# Fitting a nanobody to a Polaribacter DUF6970 protein

This site on a DUF6970 domain-containing protein from Polaribacter mixes oily side chains with polar and charged ones. The chemical problem is to cover nonpolar surface without stranding polar groups away from both water and a bonding partner. All structures and outcomes here are computed from models of the interface, not measured.

Target sequence: MKLKTIFLLLIFVVFSCNDKNEVSLVCGVENPIEELAFLNEIKNNIDRIDCAGKSAIIQYIYKSEIVFEVNICDQIADGQTSVYNCSGEVVCTFGGIAGVNTCPDFDKLRTDKIILYGN

Starting nanobody: EVQLVESGGGLVQPGGSLTLSCAASGFDFSGVNMAWYRQAPGKKRELVAAIKTDGTAYYMDSVKGRFTISRDNAKNSVYLQMNSLRAEDTAVYYCARLRPNSFVIASWGQGTLVTVSS

Co-folded model of the target and the binder:
Amino acid sequence: MKLKTIFLLLIFVVFSCNDKNEVSLVCGVENPIEELAFLNEIKNNIDRIDCAGKSAIIQYIYKSEIVFEVNICDQIADGQTSVYNCSGEVVCTFGGIAGVNTCPDFDKLRTDKIILYGN
Amino acid sequence: EVQLVESGGGLVQPGGSLTLSCAASGFDFSGVNMAWYRQAPGKKRELVAAIKTDGTAYYMDSVKGRFTISRDNAKNSVYLQMNSLRAEDTAVYYCARLRPNSFVIASWGQGTLVTVSS
């Protein structure tokens, strides 16, 4: 009888903690597009710039890290796609006229695609 | 602190010329690409020209042959020479610092107004 009462209290404690703390954090924040300064500035610039093409900010997991692929509409012939870490540092660069690719495995290894912002 | 200060805007007649300047401070100017954007009243900002660290320049078709972007790394400055100005060139012109190894915008200047009118 005492064991059933303890078990019910443990279930409630575990359930309550897990339910209350089920908010997913990305780079230590709930909403990276609004709370990571570098992403917010990129989003605001997508909104500010007149561009015929499509732009997007896309979250992935890459080599066990959260990363953000930034696709800006191609206004420049030598344009490149950049992938950022949580600190706003570039970790991958693709494209441009020279065909640079500093992460040749990115396309095959990236997972958990989430479109954070588009157009 | 990063600062971009545009100057050289003003009122000019069609067919005239202006030179815009952007003085940069607070970052490694020689290590980043730079650009000029413009914003006409009631419109979004559009790219005008960009210049890489090595001096390679890019132009939108609307300004190609009339505008020249250049940089002087010793003076931490980027320039836009505008020739054969047209009414459609009327806008606030913004200097932009781009993110390292990228054409993604990192910061803007305050802008300088160019008015092309009779």

Numbering is sequential along each chain and follows no antibody scheme. Each trial edits the incumbent, the best design so far, and is compared with it.

## The CDR3 loop

Trial 1. What happens when the binder takes F103V and V104I together?

Prediction: The pair scores far below the starting design, which stays. Originally, binder F103 lies against target I76 and G79, and binder V104 meets target I42 and V70. With a ring removed and its neighbour enlarged, the binder cannot be placed reliably, and neither edit can be blamed alone.

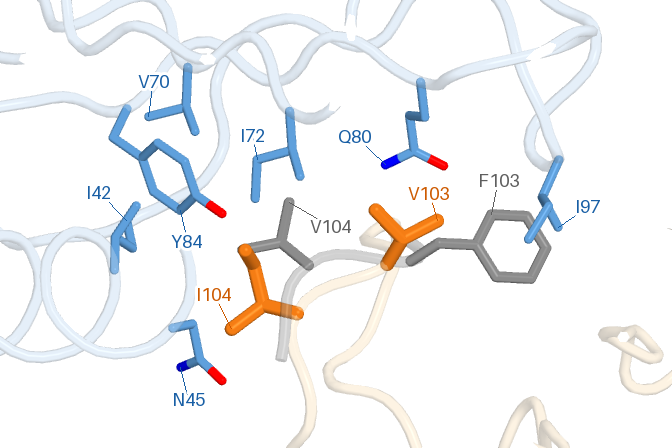
F103V and V104I near target I42, V70 and I72, with old side chains gray, new ones orange and target residues blue. Each close-up shows one of several predicted models, with close polar atoms joined by dashes; a bond that most other predictions lack is treated as absent in the text.

Trial 2. How do N101T and F103Q fare?

Prediction: They come out far behind and are dropped. Binder N101 only grazes target Q80, S82 and T93, while F103 covers target I76. The variant has no dependable binding position. A polar amide may be a poor substitute for the ring, though the edits are not separated.

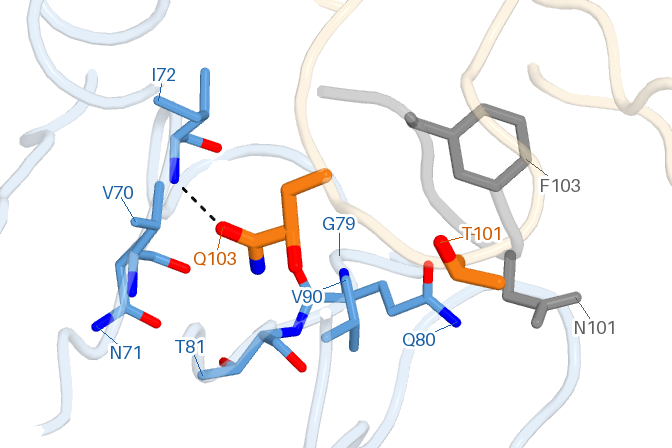
N101T and F103Q beside target I72, G79, Q80 and V90.

Trial 3. What does I105R do?

Prediction: It greatly impairs modelled binding and is discarded. Binder I105 rests against target N45 and I49; with arginine, the docking becomes uncertain. A long, charged side chain plausibly suits this partly oily spot poorly, especially near target R48.

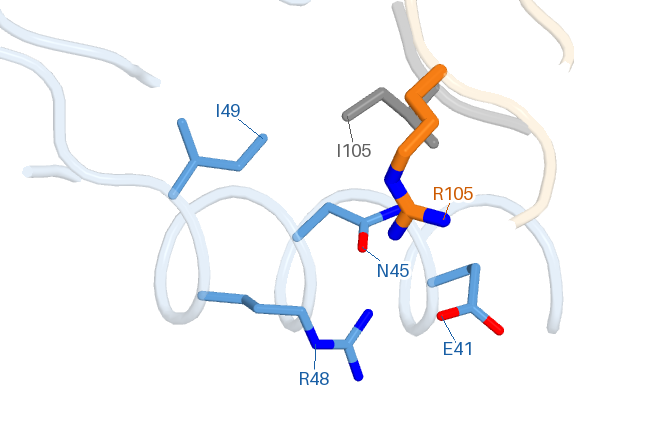
I105R overlaid on the earlier design's pose, with target N45, R48 and I49.

Trial 4. What follows from V104L?

Prediction: The variant is much less likely to bind, by the model, so valine stays. Its contacts with target I42 and V70 give way to an unresolved arrangement. Leucine, like the isoleucine tried earlier, adds a carbon, which suggests limited room.

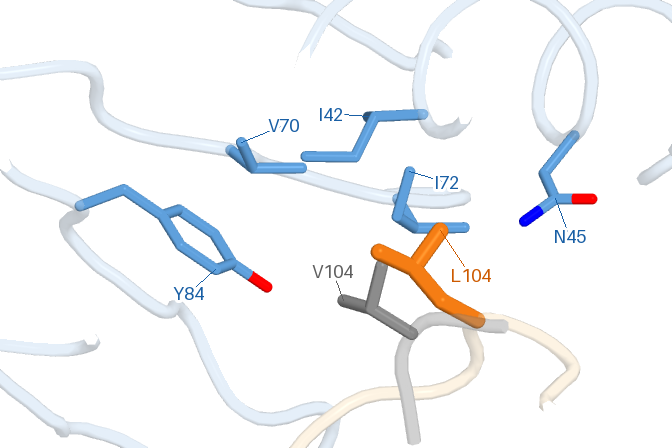
V104L among target I42, V70 and I72.

Trial 5. How does F103I compare?

Prediction: It is far inferior by the score, and the starting design remains the incumbent. Phenylalanine reaches target I76 and G79, whereas the isoleucine variant has no trustworthy placement. Since both are hydrophobic, the ring's reach or flat face probably matters.

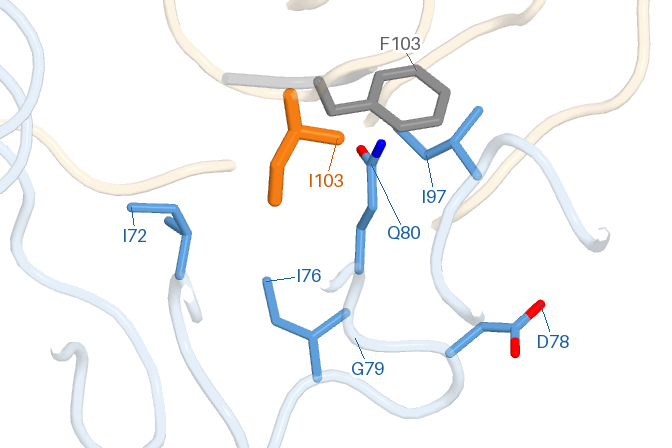
F103I near target I76, G79 and I97.

## CDR2 and the patch around target Y84

Trial 6. What is the effect of T56I with R99F?

Prediction: The pair scores far above the incumbent and replaces it. Binder position 56, in CDR2, has no consistent target contact before or after. In CDR3, R99 lies against target F38 and Y84, while F99 meets target I42 and Y84. Binder Y37 also gains a hydrogen bond to target Q75. A neutral ring may suit this hydrophobic patch better than a charge, although this trial cannot divide the credit.

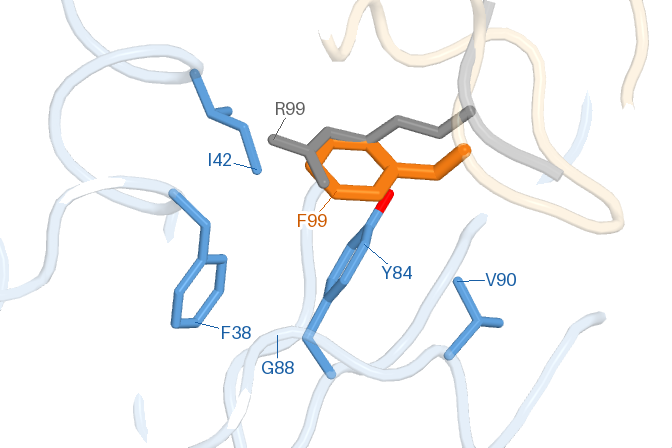
R99F beside target F38, I42 and Y84.

Trial 7. What does S102T change?

Prediction: It comes out far ahead and joins T56I and R99F in the incumbent. Serine's hydrogen bond to target S82 gives way to threonine's contact with target V90, plausibly through the added methyl group. Binder N101 gains a backbone hydrogen bond to target Q80, and binder Y58 reaches target I97. Target D78 loses its salt bridge to binder K52 and its hydrogen bond and packing with Y58, so a design can advance while giving up polar contacts.

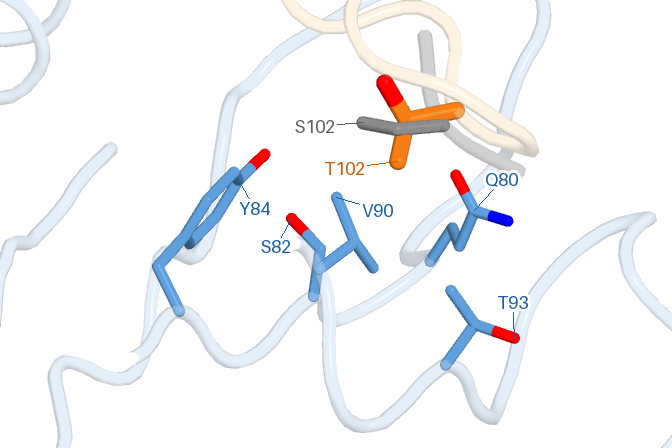
S102T with target Q80, S82 and V90.

## CDR3 along the target's helix and strands

Trial 8. How does the incumbent respond to I105N?

Prediction: Binding is expected to be greatly impaired, so isoleucine stays. Its contacts with target N45 and I49 have no clear counterpart, because the variant cannot be positioned with confidence. Asparagine is similar in size but polar, suggesting that nonpolar surface matters here.

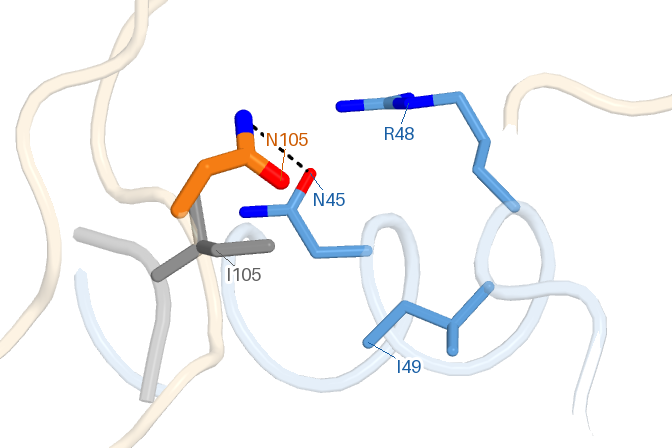
I105N near target N45, R48 and I49.

Trial 9. What about I105T?

Prediction: It scores far below the incumbent and is set aside. Threonine keeps isoleucine's branching next to the backbone, yet yields no reliable complex. Shorter and bearing a hydroxyl, it may fail to fill the space against target N45 and I49.

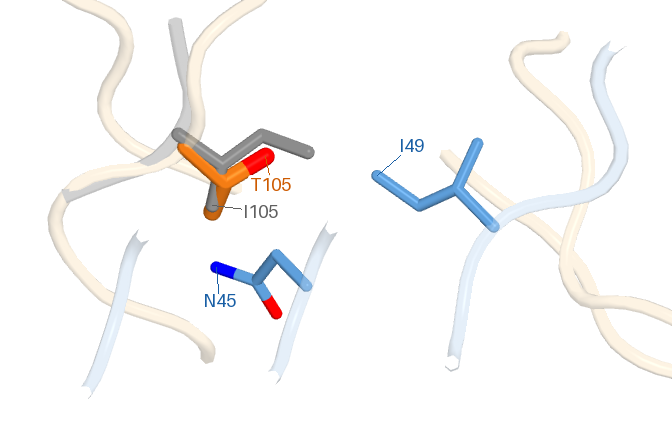
I105T superimposed on the earlier design's pose, beside target N45 and I49.

Trial 10. What comes of combining F99I and T102I?

Prediction: The model finds this variant much less likely to bind, and neither edit is kept. In the incumbent, F99 touches target F38, I42 and Y84, and T102 touches target V90. Afterwards the binder's placement is doubtful. Losing the ring, replacing the hydroxyl with a bulkier group, or both could be responsible.

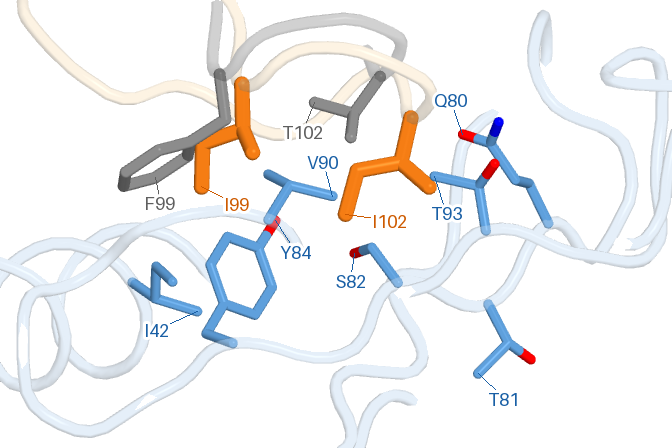
F99I and T102I laid over the earlier design's pose, with target I42, Y84 and V90.

Trial 11. Where does T102R stand?

Prediction: It comes out far behind, leaving threonine in place against target V90. No convincing docking emerges with arginine, whose length and charge may be hard to accommodate where the small serine and threonine both fit.

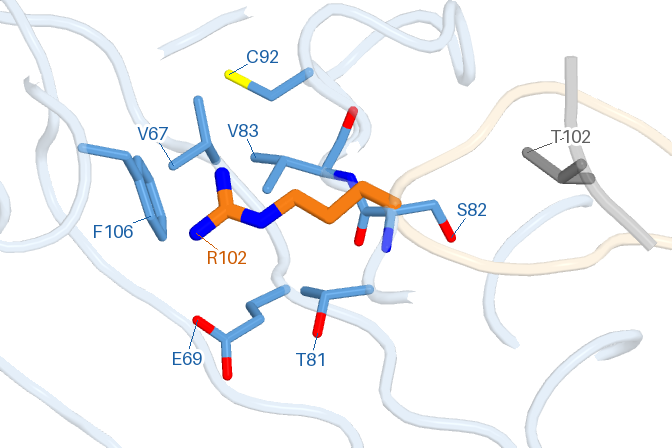
T102R overlaid on the earlier design's pose, near target E69, S82 and V83.

Trial 12. What happens with A106L?

Prediction: It is far inferior by the score and is dropped. Alanine only brushes target E41, while leucine presses against it. Binder W108 loses its hydrogen bond to that glutamate, so leucine may disturb a useful polar pairing. Binder E46 also ceases to sit near the like charge of target D50, but any relief appears insufficient.

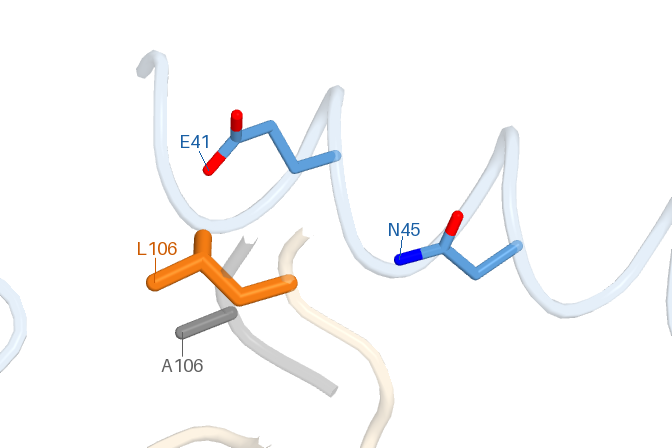
A106L beside target E41 and N45.

Trial 13. How does F99L fare?

Prediction: It scores far below the incumbent, which keeps F99. The ring spans target F38, I42 and Y84, whereas leucine leaves the complex poorly defined. This single edit suggests that the patch rewards a particular shape, and that oiliness alone is not enough.

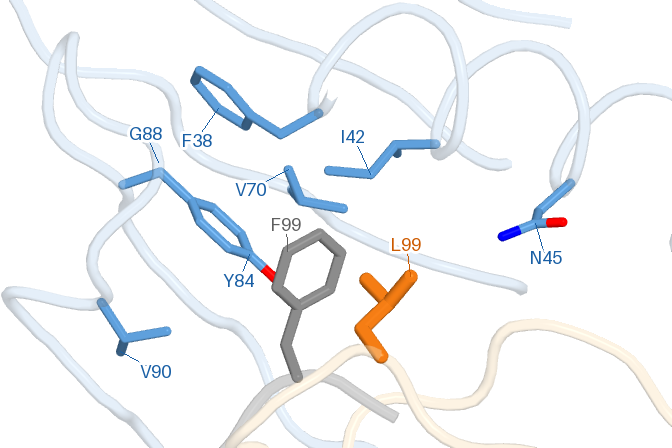
F99L among target F38, I42 and Y84.

Trial 14. What is the effect of N101S?

Prediction: The two designs score about level, and the incumbent keeps N101. Both residues make a backbone hydrogen bond to target Q80. A bond that relies on the main chain could explain why shortening the side chain matters little.

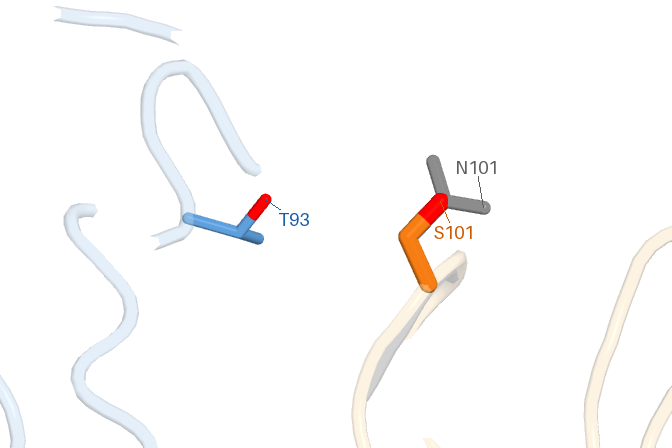
N101S with target T93.

Trial 15. What do F99W and A106H do together?

Prediction: They greatly impair computed binding and are discarded. The binder shifts, and W99 meets target E41, I42 and N45, giving up phenylalanine's contacts with target F38 and Y84. Where A106 skimmed target E41, H106 lies against target N45 and forms a backbone hydrogen bond with it. Binder Y58 gains target A98, but binder Y37 loses target I49, and binder K44 loses target R48 and I49. Added bulk at either position may pull the framework out of register.

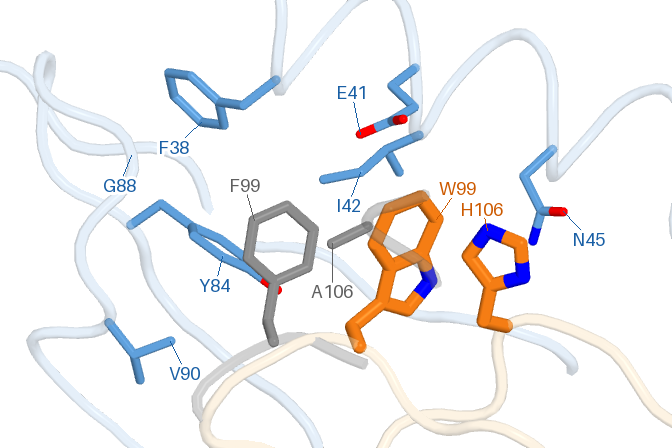
F99W and A106H near target F38, E41, I42, N45 and Y84.

Trial 16. What results from F99R and T102S, which restore two starting residues?

Prediction: The variant comes out far behind, and the incumbent stands. R99 retains contact with target F38, I42 and Y84 and adds a hydrogen bond to the backbone of target G88. S102 gives up target V90 and scarcely reaches target S82 and Y84. Binder N101 loses its bond to target Q80, and binder Y58 returns from target I97 to D78. T56I is still present, so it cannot by itself sustain the incumbent's advantage.

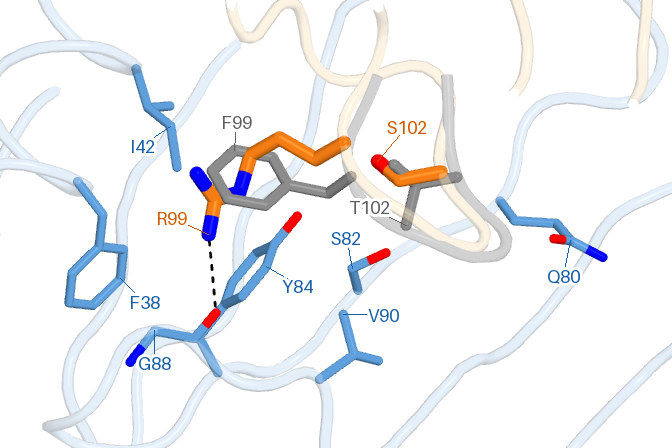
F99R and T102S with target F38, S82, Y84, G88 and V90.

Trial 17. How does I105L compare?

Prediction: By the model, binding becomes much less likely, and I105 stays against target N45 and I49. Leucine has the same atoms but branches farther out, and the variant finds no secure placement. Alongside the arginine, asparagine and threonine results, this suggests a need for isoleucine's shape as well as its hydrophobicity.

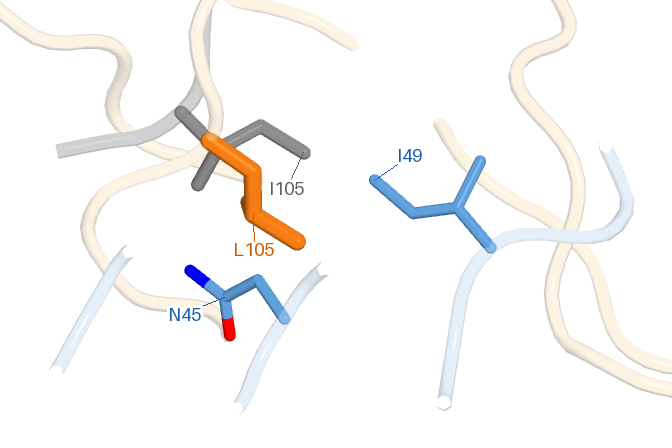
I105L beside target N45 and I49.

## CDR2 and the target's loops

Trial 18. What does Y58D do?

Prediction: It is roughly even with the incumbent by the score, and Y58 is retained. Tyrosine contacts target I76 and I97, while aspartate keeps only I76. The contacts do not explain why so large a chemical change matters so little.

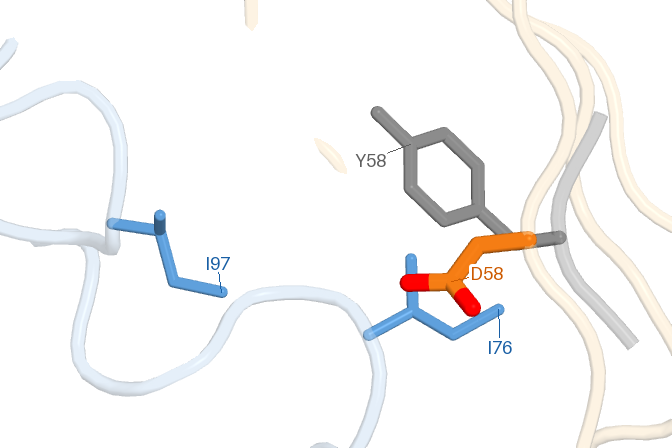
Y58D near target I76 and I97.

## The whole interface

The best design comes from trial 7 and carries T56I, R99F and S102T. It scores far above the start, and its interface is predicted with confidence.

Final nanobody: EVQLVESGGGLVQPGGSLTLSCAASGFDFSGVNMAWYRQAPGKKRELVAAIKTDGIAYYMDSVKGRFTISRDNAKNSVYLQMNSLRAEDTAVYYCARLFPNTFVIASWGQGTLVTVSS

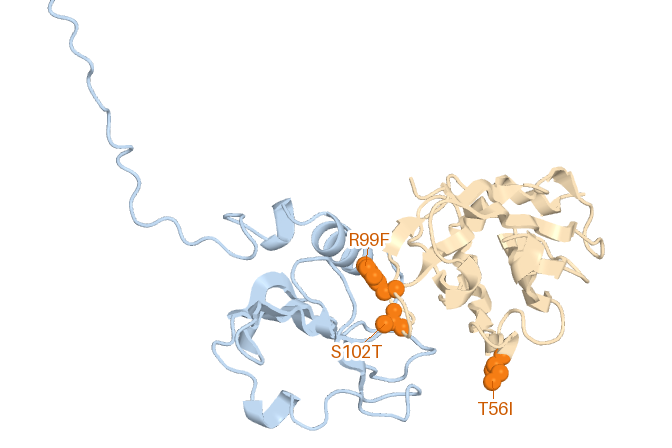
The final complex, with the target pale blue, the binder pale orange and the side chains changed by T56I, R99F and S102T as orange spheres.

The predictions favor a closely fitted, largely hydrophobic CDR3. On the binder, that means phenylalanine at 99 against target F38, I42 and Y84; a small threonine at 102 against target V90; an aromatic ring at 103 against target I76 and I97; a compact valine at 104 against target I42 and I72; and isoleucine at 105 against target N45 and I49.

The framework supports this loop, although no edit tests its contacts directly. Binder Y37, K44 and R45 engage the target stretch from R48 to D50, with R45 pairing backbone to backbone. Binder L47 and M60 meet target I76 and Q75, respectively, and binder W108 hydrogen-bonds to target E41 and N45.

Binder positions 58 and 101 each tolerate the one substitution tried. Elsewhere, the predictions favor keeping 104 and 106 small, avoiding arginine at 102 and polar side chains at 105, and never assuming that one hydrophobic side chain can stand in for another at 99, 103, 104 or 105.